Replacements in a minibinder against a Berkelbacteria sugar-phosphate isomerase

The target was an RpiB/LacA/LacB family sugar-phosphate isomerase from Berkelbacteria bacterium.

Target sequence, possibly a single domain: MQNIYLGSDHAGFEYKQKLIQLLREHEQDLGLSQIIDLGPETLTPDDDYPEYAFRVAEQVANAPAALGILICGNGQGVCLAANKVVGSRAVSAFSPLMAASTRTDDHANILCLPARFLSWAQIQEIVTTWLKAQPNPEIRHLRRLALVKKYETNRPRL

Starting binder: SNEFAREQGRRALAKTGFATFARKVEDIAKVMLAEGYTEDEIREIVSHMIELFRELQVILGLNQ

Predicted structure:
């Protein structure tokens, strides 16, 4: 059973609320134990996406069975910010097949979505497909992810 | 549909087992040595591969 953490900026707020409802209605089918909204609690005009991305990434990076969903305008800013947290494997996906491959090949633990570029029907299909896909433990994937991990843990201090 | 994907992931982990995983890691280590990685670099990379493998086992519940 996996815990899922959600965050957004103002551009993704409506989809975040709708996603939380969808996930609660399908908890058992999706294998979820807890659905945690890390904000914003209310629509907050002009808010900055990085804080929400960091909140989600910090929870997910330290918990092997945790997943995250982040939503902003184009989905790229939250993905960029989340990947600054060691242990985050944040990805953007714009189709169900792309989303599934991020789980199977890249063992992504955070999905980043572009509220301005996808319909609610597309978001539903992408999220459910991503959550149902399973990581593939092939050695070539593990080696590549280990190389990424080595780099992020050995970065020089500035 | 989605249970099939989850079942395939569980089967892959179960069939891999620790002995099979260890053999594949040994093969990768030999390749990396030939590619010019130092033994210290390989040990660190292998350590990360082991942690990632254990993470998958937790996620899929195969160690429960």
């Amino acid at each position: 059973m996996q815990n899922i953490y959600l965050g957004s900026d103002h551009a993704g707020f409506e989809y975040k609320q709708k996603l939380i409802q969808l996930l609660r209605e399908h908890e058992q089918d999706l294998g979820l134990s807890q659905i945690i909204d890390l904000g914003p609690e209310t629509l907050t005009p002009d808010d900055d996406y990085p804080e929400y991305a960091f909140r989600v990434a910090e929870q997910v990076a330290n918990a092997p069975a945790a997943l995250g969903i982040l939503i902003c305008g184009n989905g790229q800013g939250v993905c960029l910010a989340a990947n600054k947290v060691v242990g985050s494997r944040a990805v953007s996906a714009f189709s169900p097949l792309m989303a599934a491959s991020t789980r199977t090949d890249d063992h992504a633990n955070i999905l980043c979505l572009p509220a301005r570029f996808l319909s609610w029907a597309q978001i539903q299909e992408i999220v459910t497909t991503w959550l149902k896909a399973q990581p593939n433990p092939e050695i070539r994937h593990l080696r590549r992810l280990a190389l990424v991990k080595k780099y992020e843990t050995n970065r020089p201090r500035l | 549909s989605n249970e099939f994907a989850r079942e395939q992931g569980r089967r892959a982990l179960a069939k891999t087992g620790f002995a099979t995983f260890a053999r594949k890691v040994e093969d990768i280590a030999k390749v990396m040595l030939a590619e010019g990685y130092t033994e210290d670099e390989i040990r660190e990379i292998v350590s990360h591969m082991i942690e990632l493998f254990r993470e998958l086992q937790v996620i899929l519940g195969l160690n429960q």

All structures and binding effects here were inferred by computation, and none was observed experimentally.

The first mutant, p.Arg6Glu/p.Glu41Gln, used the starting binder as its template. Binder Arg6, in helix 1, had no steady target contact, while Glu41, in helix 3, lay against target Lys150. The binder was predicted to be far looser than the template, and both replacements were dropped. No reliable bound arrangement emerged. Losing a negative charge near Lys150 or disturbing helix 1 could have contributed, but the contacts did not establish a cause.

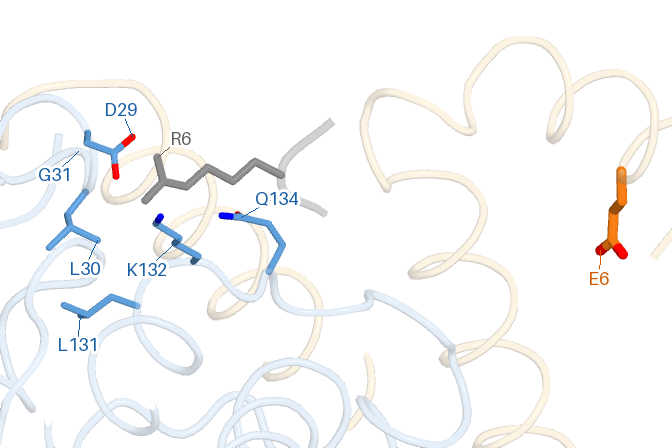
The p.Arg6Glu site, overlaid on the template's pose, with target Asp29, Leu131, Lys132 and Gln134 (old side chain gray, new orange, target residues blue). Each close-up shows one of several predicted models, with close polar atoms joined by dashes; some don't hold up in repeat predictions, and the text doesn't count them.

Mutant p.Thr20Asp/p.Ile28Glu altered helix 2, where binder Thr20 made no lasting contact and Ile28 rested on target Ile139 and Arg143. If tested, it was expected to come out ahead, and it became the template. Glu28 kept both neighbors and added a salt bridge to Arg143. Asp20 stayed off the target, and binder Leu60 eased away from target Gln134. Pairing the arginine's charge while preserving the packing plausibly explained the gain, although Asp20 could have contributed.

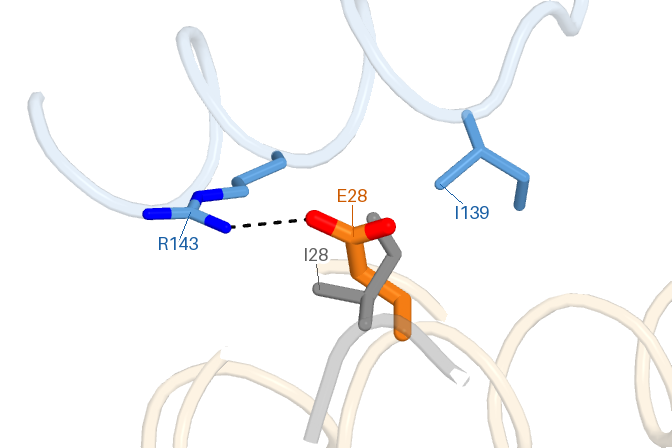
The p.Ile28Glu replacement with target Ile139 and Arg143.

In p.Glu41Tyr/p.Ile59Met, both replacements fell in helix 3. Binder Glu41 now only grazed target Lys150, and Ile59 touched target Ala65. With these changes, predicted affinity held steady, and the template was kept. Tyr41 lay against target Leu147 and Lys150, and Met59 moved to target Pro135. Binder Glu44 gained a salt bridge to Lys150, and Ile45 reached target Ala146. The extra contacts brought no net benefit, but the result suggested that position 41 did not strictly need a charge.

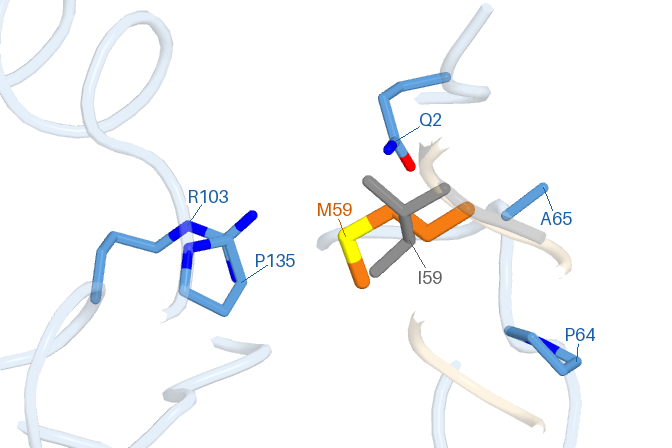
The p.Ile59Met replacement with target Pro64, Ala65 and Pro135.

Mutant p.Lys15Glu reversed the charge of a helix 1 residue that had no stable contact with the target. The binder was modelled as on par with the template, which stayed in place. Glu15 also made no contact, so the charge there probably mattered little to the interface.

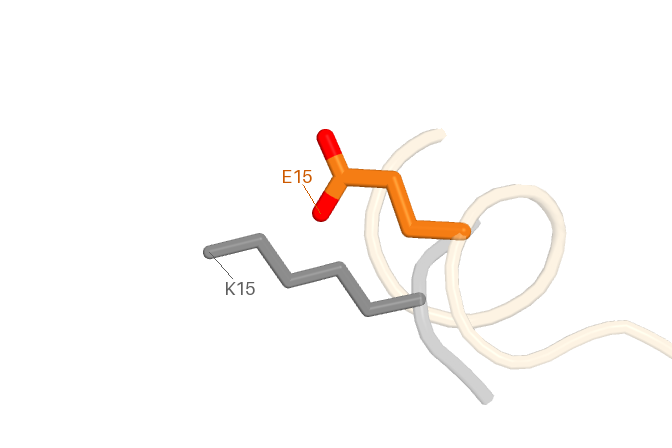
The p.Lys15Glu replacement, with no target residue near enough to draw.

Next came p.His48Ala/p.Leu60Glu, in helix 3. Binder His48 had spanned target Ala146, Lys149 and Lys150, whereas Leu60 merely brushed target Gln134. The prediction put this mutant ahead, and both replacements passed into the template. Ala48 reached only Ala146, Glu60 made no steady contact, and binder Glu44 formed a salt bridge with Lys150. That bridge might have helped, as might exchanging a little-used hydrophobic side chain for a water-compatible one. This mutant alone could not separate the two replacements.

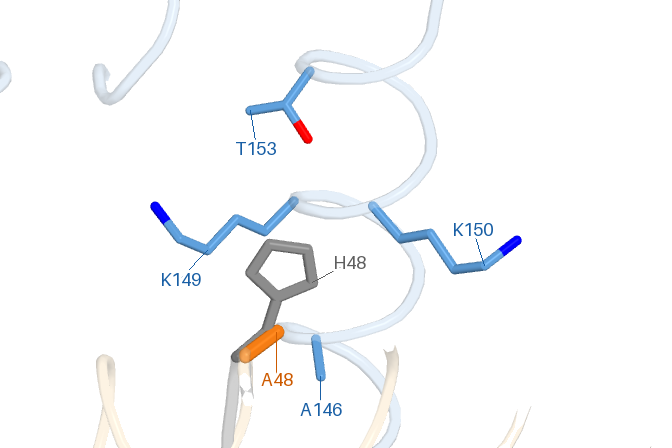
The p.His48Ala replacement with target Ala146, Lys149, Lys150 and Thr153.

The binder was then modified through p.Phe53Met, at a helix 3 ring that sat against target Pro137 and Leu142. Its computed affinity was essentially unchanged, and Phe53 was retained. Met53 kept Pro137 but lost Leu142. A flexible nonpolar chain apparently served about as well as the ring.

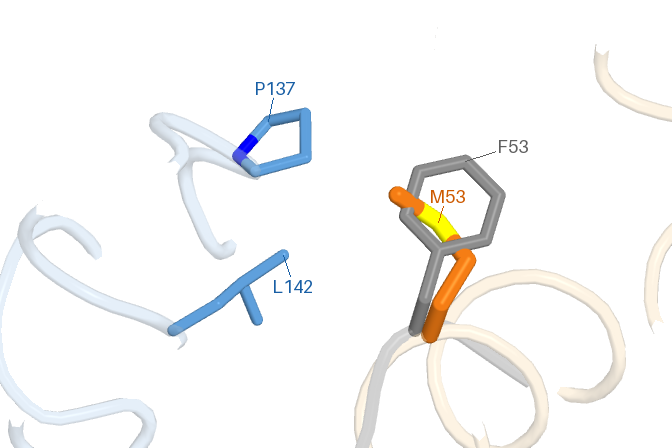
The p.Phe53Met replacement with target Pro137 and Leu142.

Mutant p.Glu28Leu/p.Gln64Lys changed binder Glu28, which touched target Ile139 and formed a salt bridge with Arg143, and binder Gln64, the free C-terminal residue. Predicted binding was much looser, and the mutant was discarded. Leu28 still touched Arg143 but lost the bridge and Ile139, while Lys64 made no contact. Binder Met32 also left Arg143, and Val58 left target Pro64. The result agreed with a preference for glutamate over a hydrocarbon side chain at position 28, although a cost from Lys64 could not be excluded.

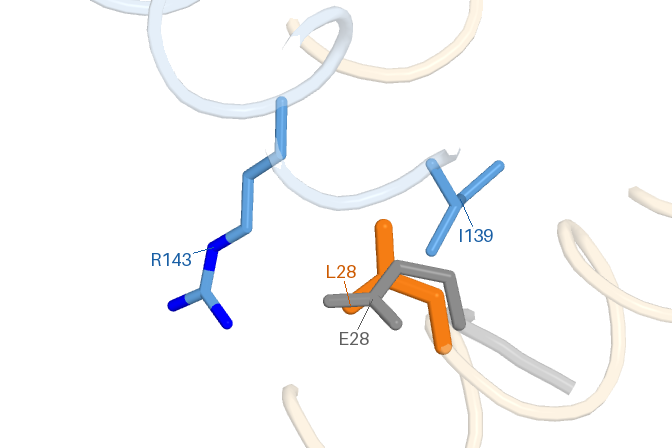
The p.Glu28Leu replacement with target Ile139 and Arg143.

In p.Tyr37Val/p.Ala48Thr, binder Tyr37 came from the loop between helices 2 and 3, where it skimmed target Arg143 and Leu147, and Ala48 sat on target Ala146. In a test, this mutant would be expected to fall behind, so the template remained. Val37 lost touch with the target, while Thr48 reached Ala146 and Lys149. The salt bridge to target Lys150 passed from binder Glu44 to Glu41, and binder Leu52 left Ala146. Threonine's branched side chain may have suited the helix poorly, or the tyrosine may have supported the loop.

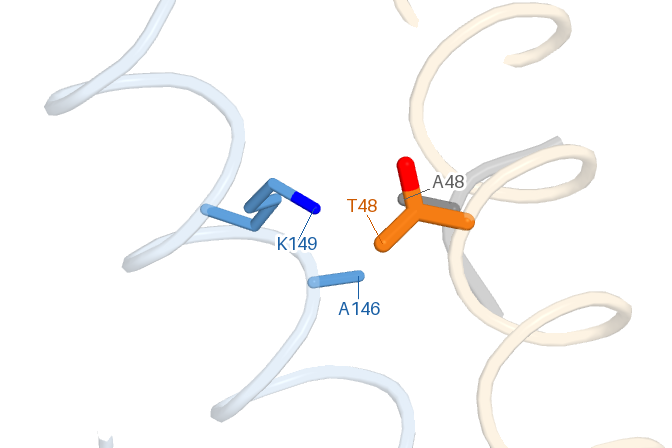
The p.Ala48Thr replacement with target Ala146 and Lys149.

Mutant p.Met49Leu addressed the middle of helix 3, where binder Met49 met target Ile139, Leu142 and Arg143. The replacement left modelled affinity about the same and was not carried forward. Leu49 kept Ile139 and Leu142 and traded Arg143 for Ala146. Binder Phe21 lost Ile139, Phe53 lost target Pro137 and Leu142, and Ile59 gained target Ala65. The site seemed to accept a similarly sized hydrophobic residue, with some rearrangement around it.

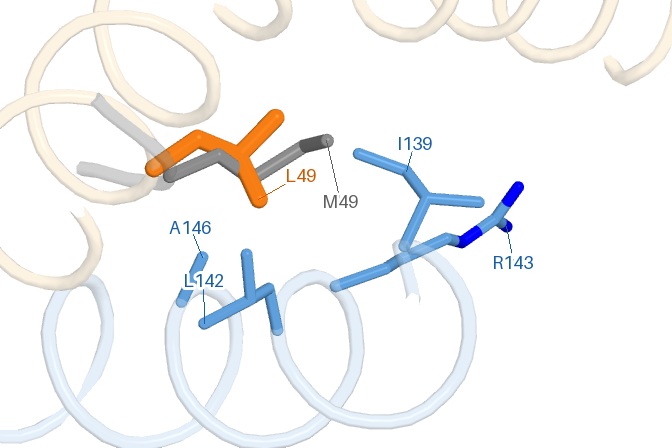
The p.Met49Leu replacement with target Ile139, Leu142, Arg143 and Ala146.

Mutant p.Ala48His restored the original residue where binder Ala48 touched only target Ala146. The binder was predicted to be tighter, and it became the template. His48 again covered Ala146, Lys149 and Lys150, while the salt bridge from binder Glu44 to Lys150 disappeared. Its longer reach along the target helix probably outweighed that loss. The earlier gain from p.His48Ala/p.Leu60Glu therefore appeared to have come from Glu60, despite its lack of target contacts.

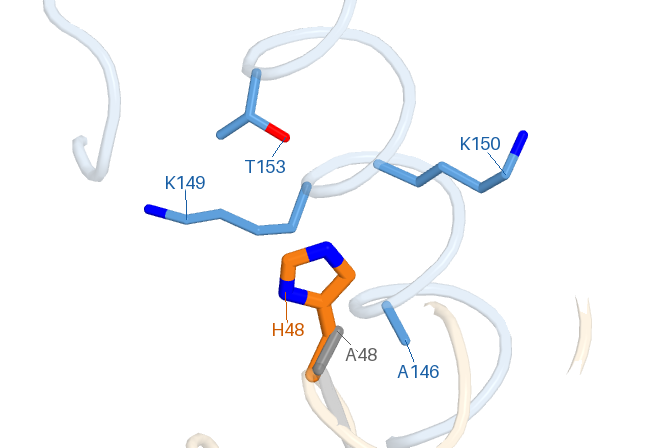
The p.Ala48His replacement with target Ala146, Lys149, Lys150 and Thr153.

Mutant p.Ile45Trp/p.Met49Trp changed adjacent turns of helix 3. Binder Ile45 had rested on target Leu147, and Met49 on target Ile139, Leu142 and Arg143. It was expected to finish far behind the template and was set aside. The complex could not be modelled with confidence. The bulky indole rings probably crowded the closely fitted helices, though neither could be blamed individually.

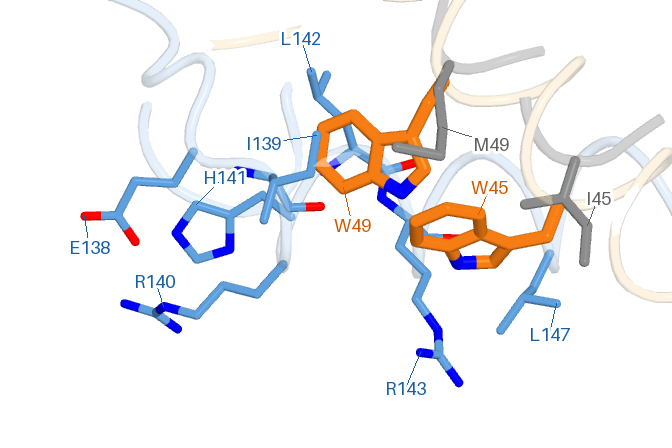
The p.Ile45Trp/p.Met49Trp replacements, overlaid on the template's pose, with target Ile139, Leu142, Arg143 and Leu147.

In p.Ala12Val/p.Phe53Ile, binder Ala12 of helix 1 had no target partner, and Phe53 contacted target Pro137 and Leu142. Through these replacements, predicted affinity neither rose nor fell appreciably, and the template stood. Val12 remained off the target, and Ile53 kept only Leu142. Binder Leu52 shifted from target Ala146 to Leu142, Ile59 reached target Gln2, and Lys24 left target Ile139. As with methionine, position 53 appeared to tolerate a different nonpolar shape.

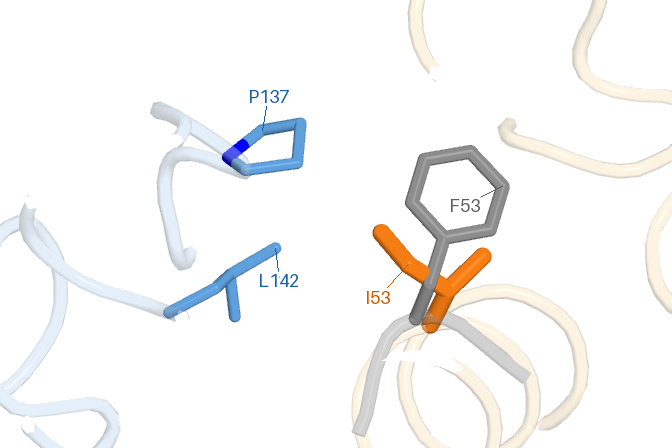
The p.Phe53Ile replacement with target Pro137 and Leu142.

Mutant p.Phe21Tyr/p.Glu55Val involved both contact helices. Binder Phe21 lay on target Ile139 and Leu142, while Glu55 touched target Pro64 and formed a salt bridge with Arg89. Binding was computed to be looser, and neither replacement was kept. Tyr21 preserved the ring's contacts and Val55 stayed on Pro64, but the bridge was gone, and binder Lys24 lost Ile139. The missing charge pair was a likely cause, although a hydroxyl beside the hydrophobic patch could also have been costly.

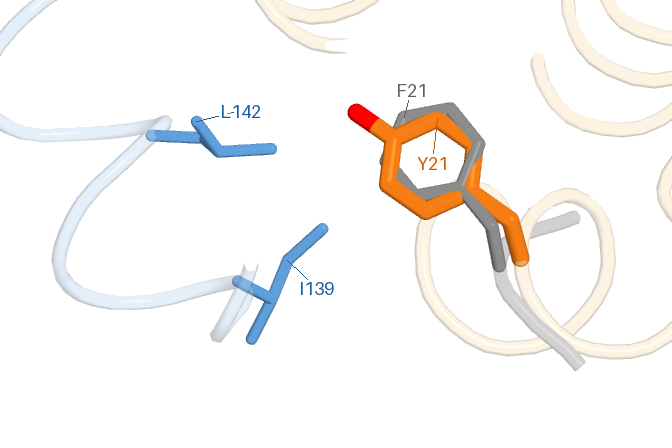
The p.Phe21Tyr replacement with target Ile139 and Leu142.

Mutant p.Lys24Trp/p.Glu28Trp altered helix 2, where binder Lys24 and Glu28 both touched target Ile139, and Glu28 paired with target Arg143. If tested, it was expected to trail the template by a wide margin, and it was not pursued. No dependable binding pose was found. The replacements removed the charge that complemented Arg143 and added considerable bulk around Ile139, either of which might have disrupted the fit.

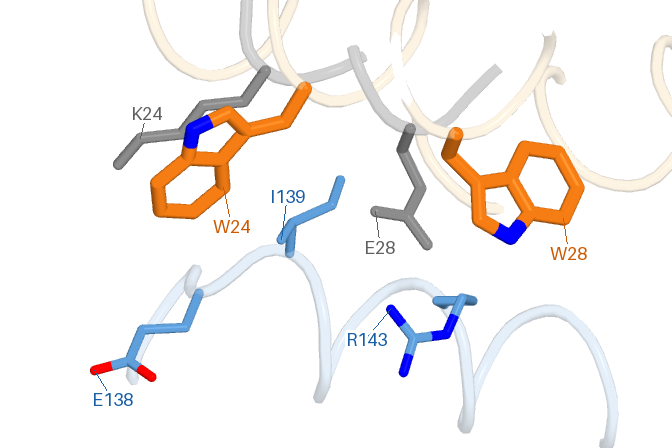
The p.Lys24Trp/p.Glu28Trp replacements with target Glu138, Ile139 and Arg143.

Replacement p.Glu51Asp shortened an acidic helix 3 side chain with no persistent target contact. Modelled affinity held steady, and the template was unchanged. Asp51 likewise had no partner, so the shorter chain seemingly gave up nothing.

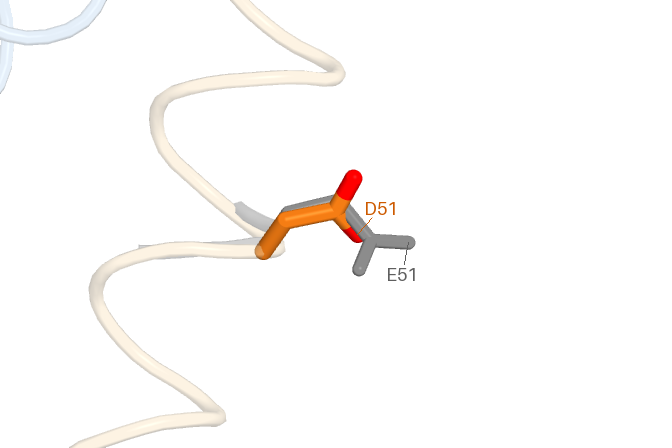
The p.Glu51Asp replacement, with no target residue within drawing range.

Mutant p.His48Asn returned to the binder histidine that covered target Ala146, Lys149 and Lys150. The binder was predicted to be on par with the template, and His48 was retained. Asn48 kept Ala146 and Lys149, lost Lys150, and formed a hydrogen bond to the Ala146 backbone. Binder Glu51 gained a salt bridge to Lys149. These polar interactions may have offset the reduced packing.

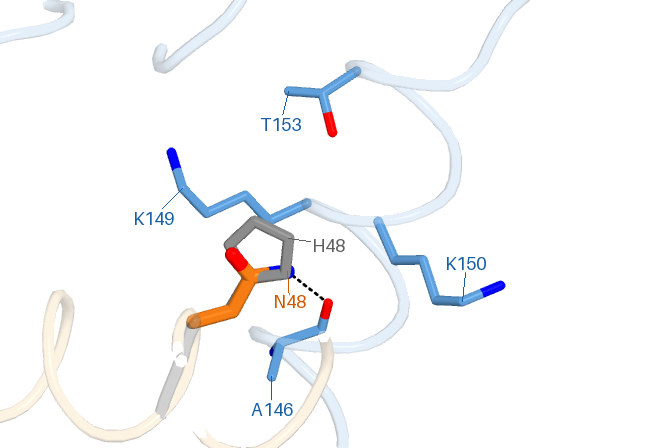
The p.His48Asn replacement with target Ala146, Lys149, Lys150 and Thr153.

The best design overall was p.Thr20Asp/p.Ile28Glu/p.Leu60Glu. It had a confidently modelled interface and was predicted to bind far better than the starting binder.

Final binder: SNEFAREQGRRALAKTGFADFARKVEDEAKVMLAEGYTEDEIREIVSHMIELFRELQVIEGLNQ

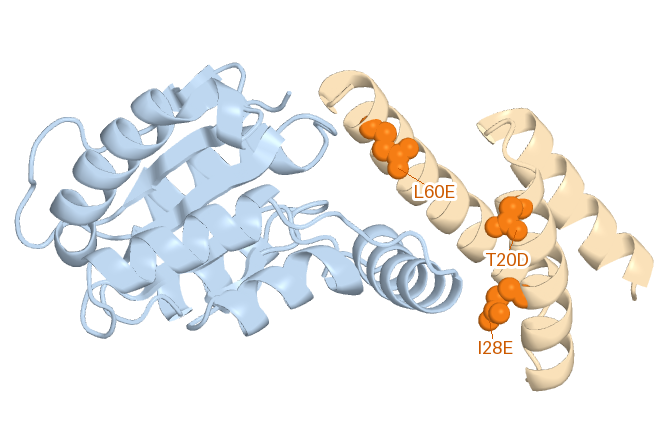
The final complex, with the target pale blue, the binder pale orange and side chains differing from the start as orange spheres.

The predictions favored a binder whose helices 2 and 3 enclosed the target's Ile139 to Lys150 stretch. Binder Phe21, Ile45, Met49, Leu52 and Phe53 supplied the nonpolar center, with Leu56 against target His107, Pro135 and Pro137. Met or Leu served at position 49, and Phe, Met or Ile at 53. Around that center, the favored design paired acids with target arginines: binder Glu28 and Glu35 with Arg143, and Glu55 with Arg89. Position 48 did best with histidine or asparagine, polar side chains reaching target Ala146 and Lys149. Position 60, off the interface, favored glutamate over leucine.

The predictions argued against paired tryptophans at binder positions 24 and 28 or 45 and 49, and against giving up the acids at 28 and 55, though each of these was tried only in a double mutant. Additional contacts alone did not reliably improve predicted binding.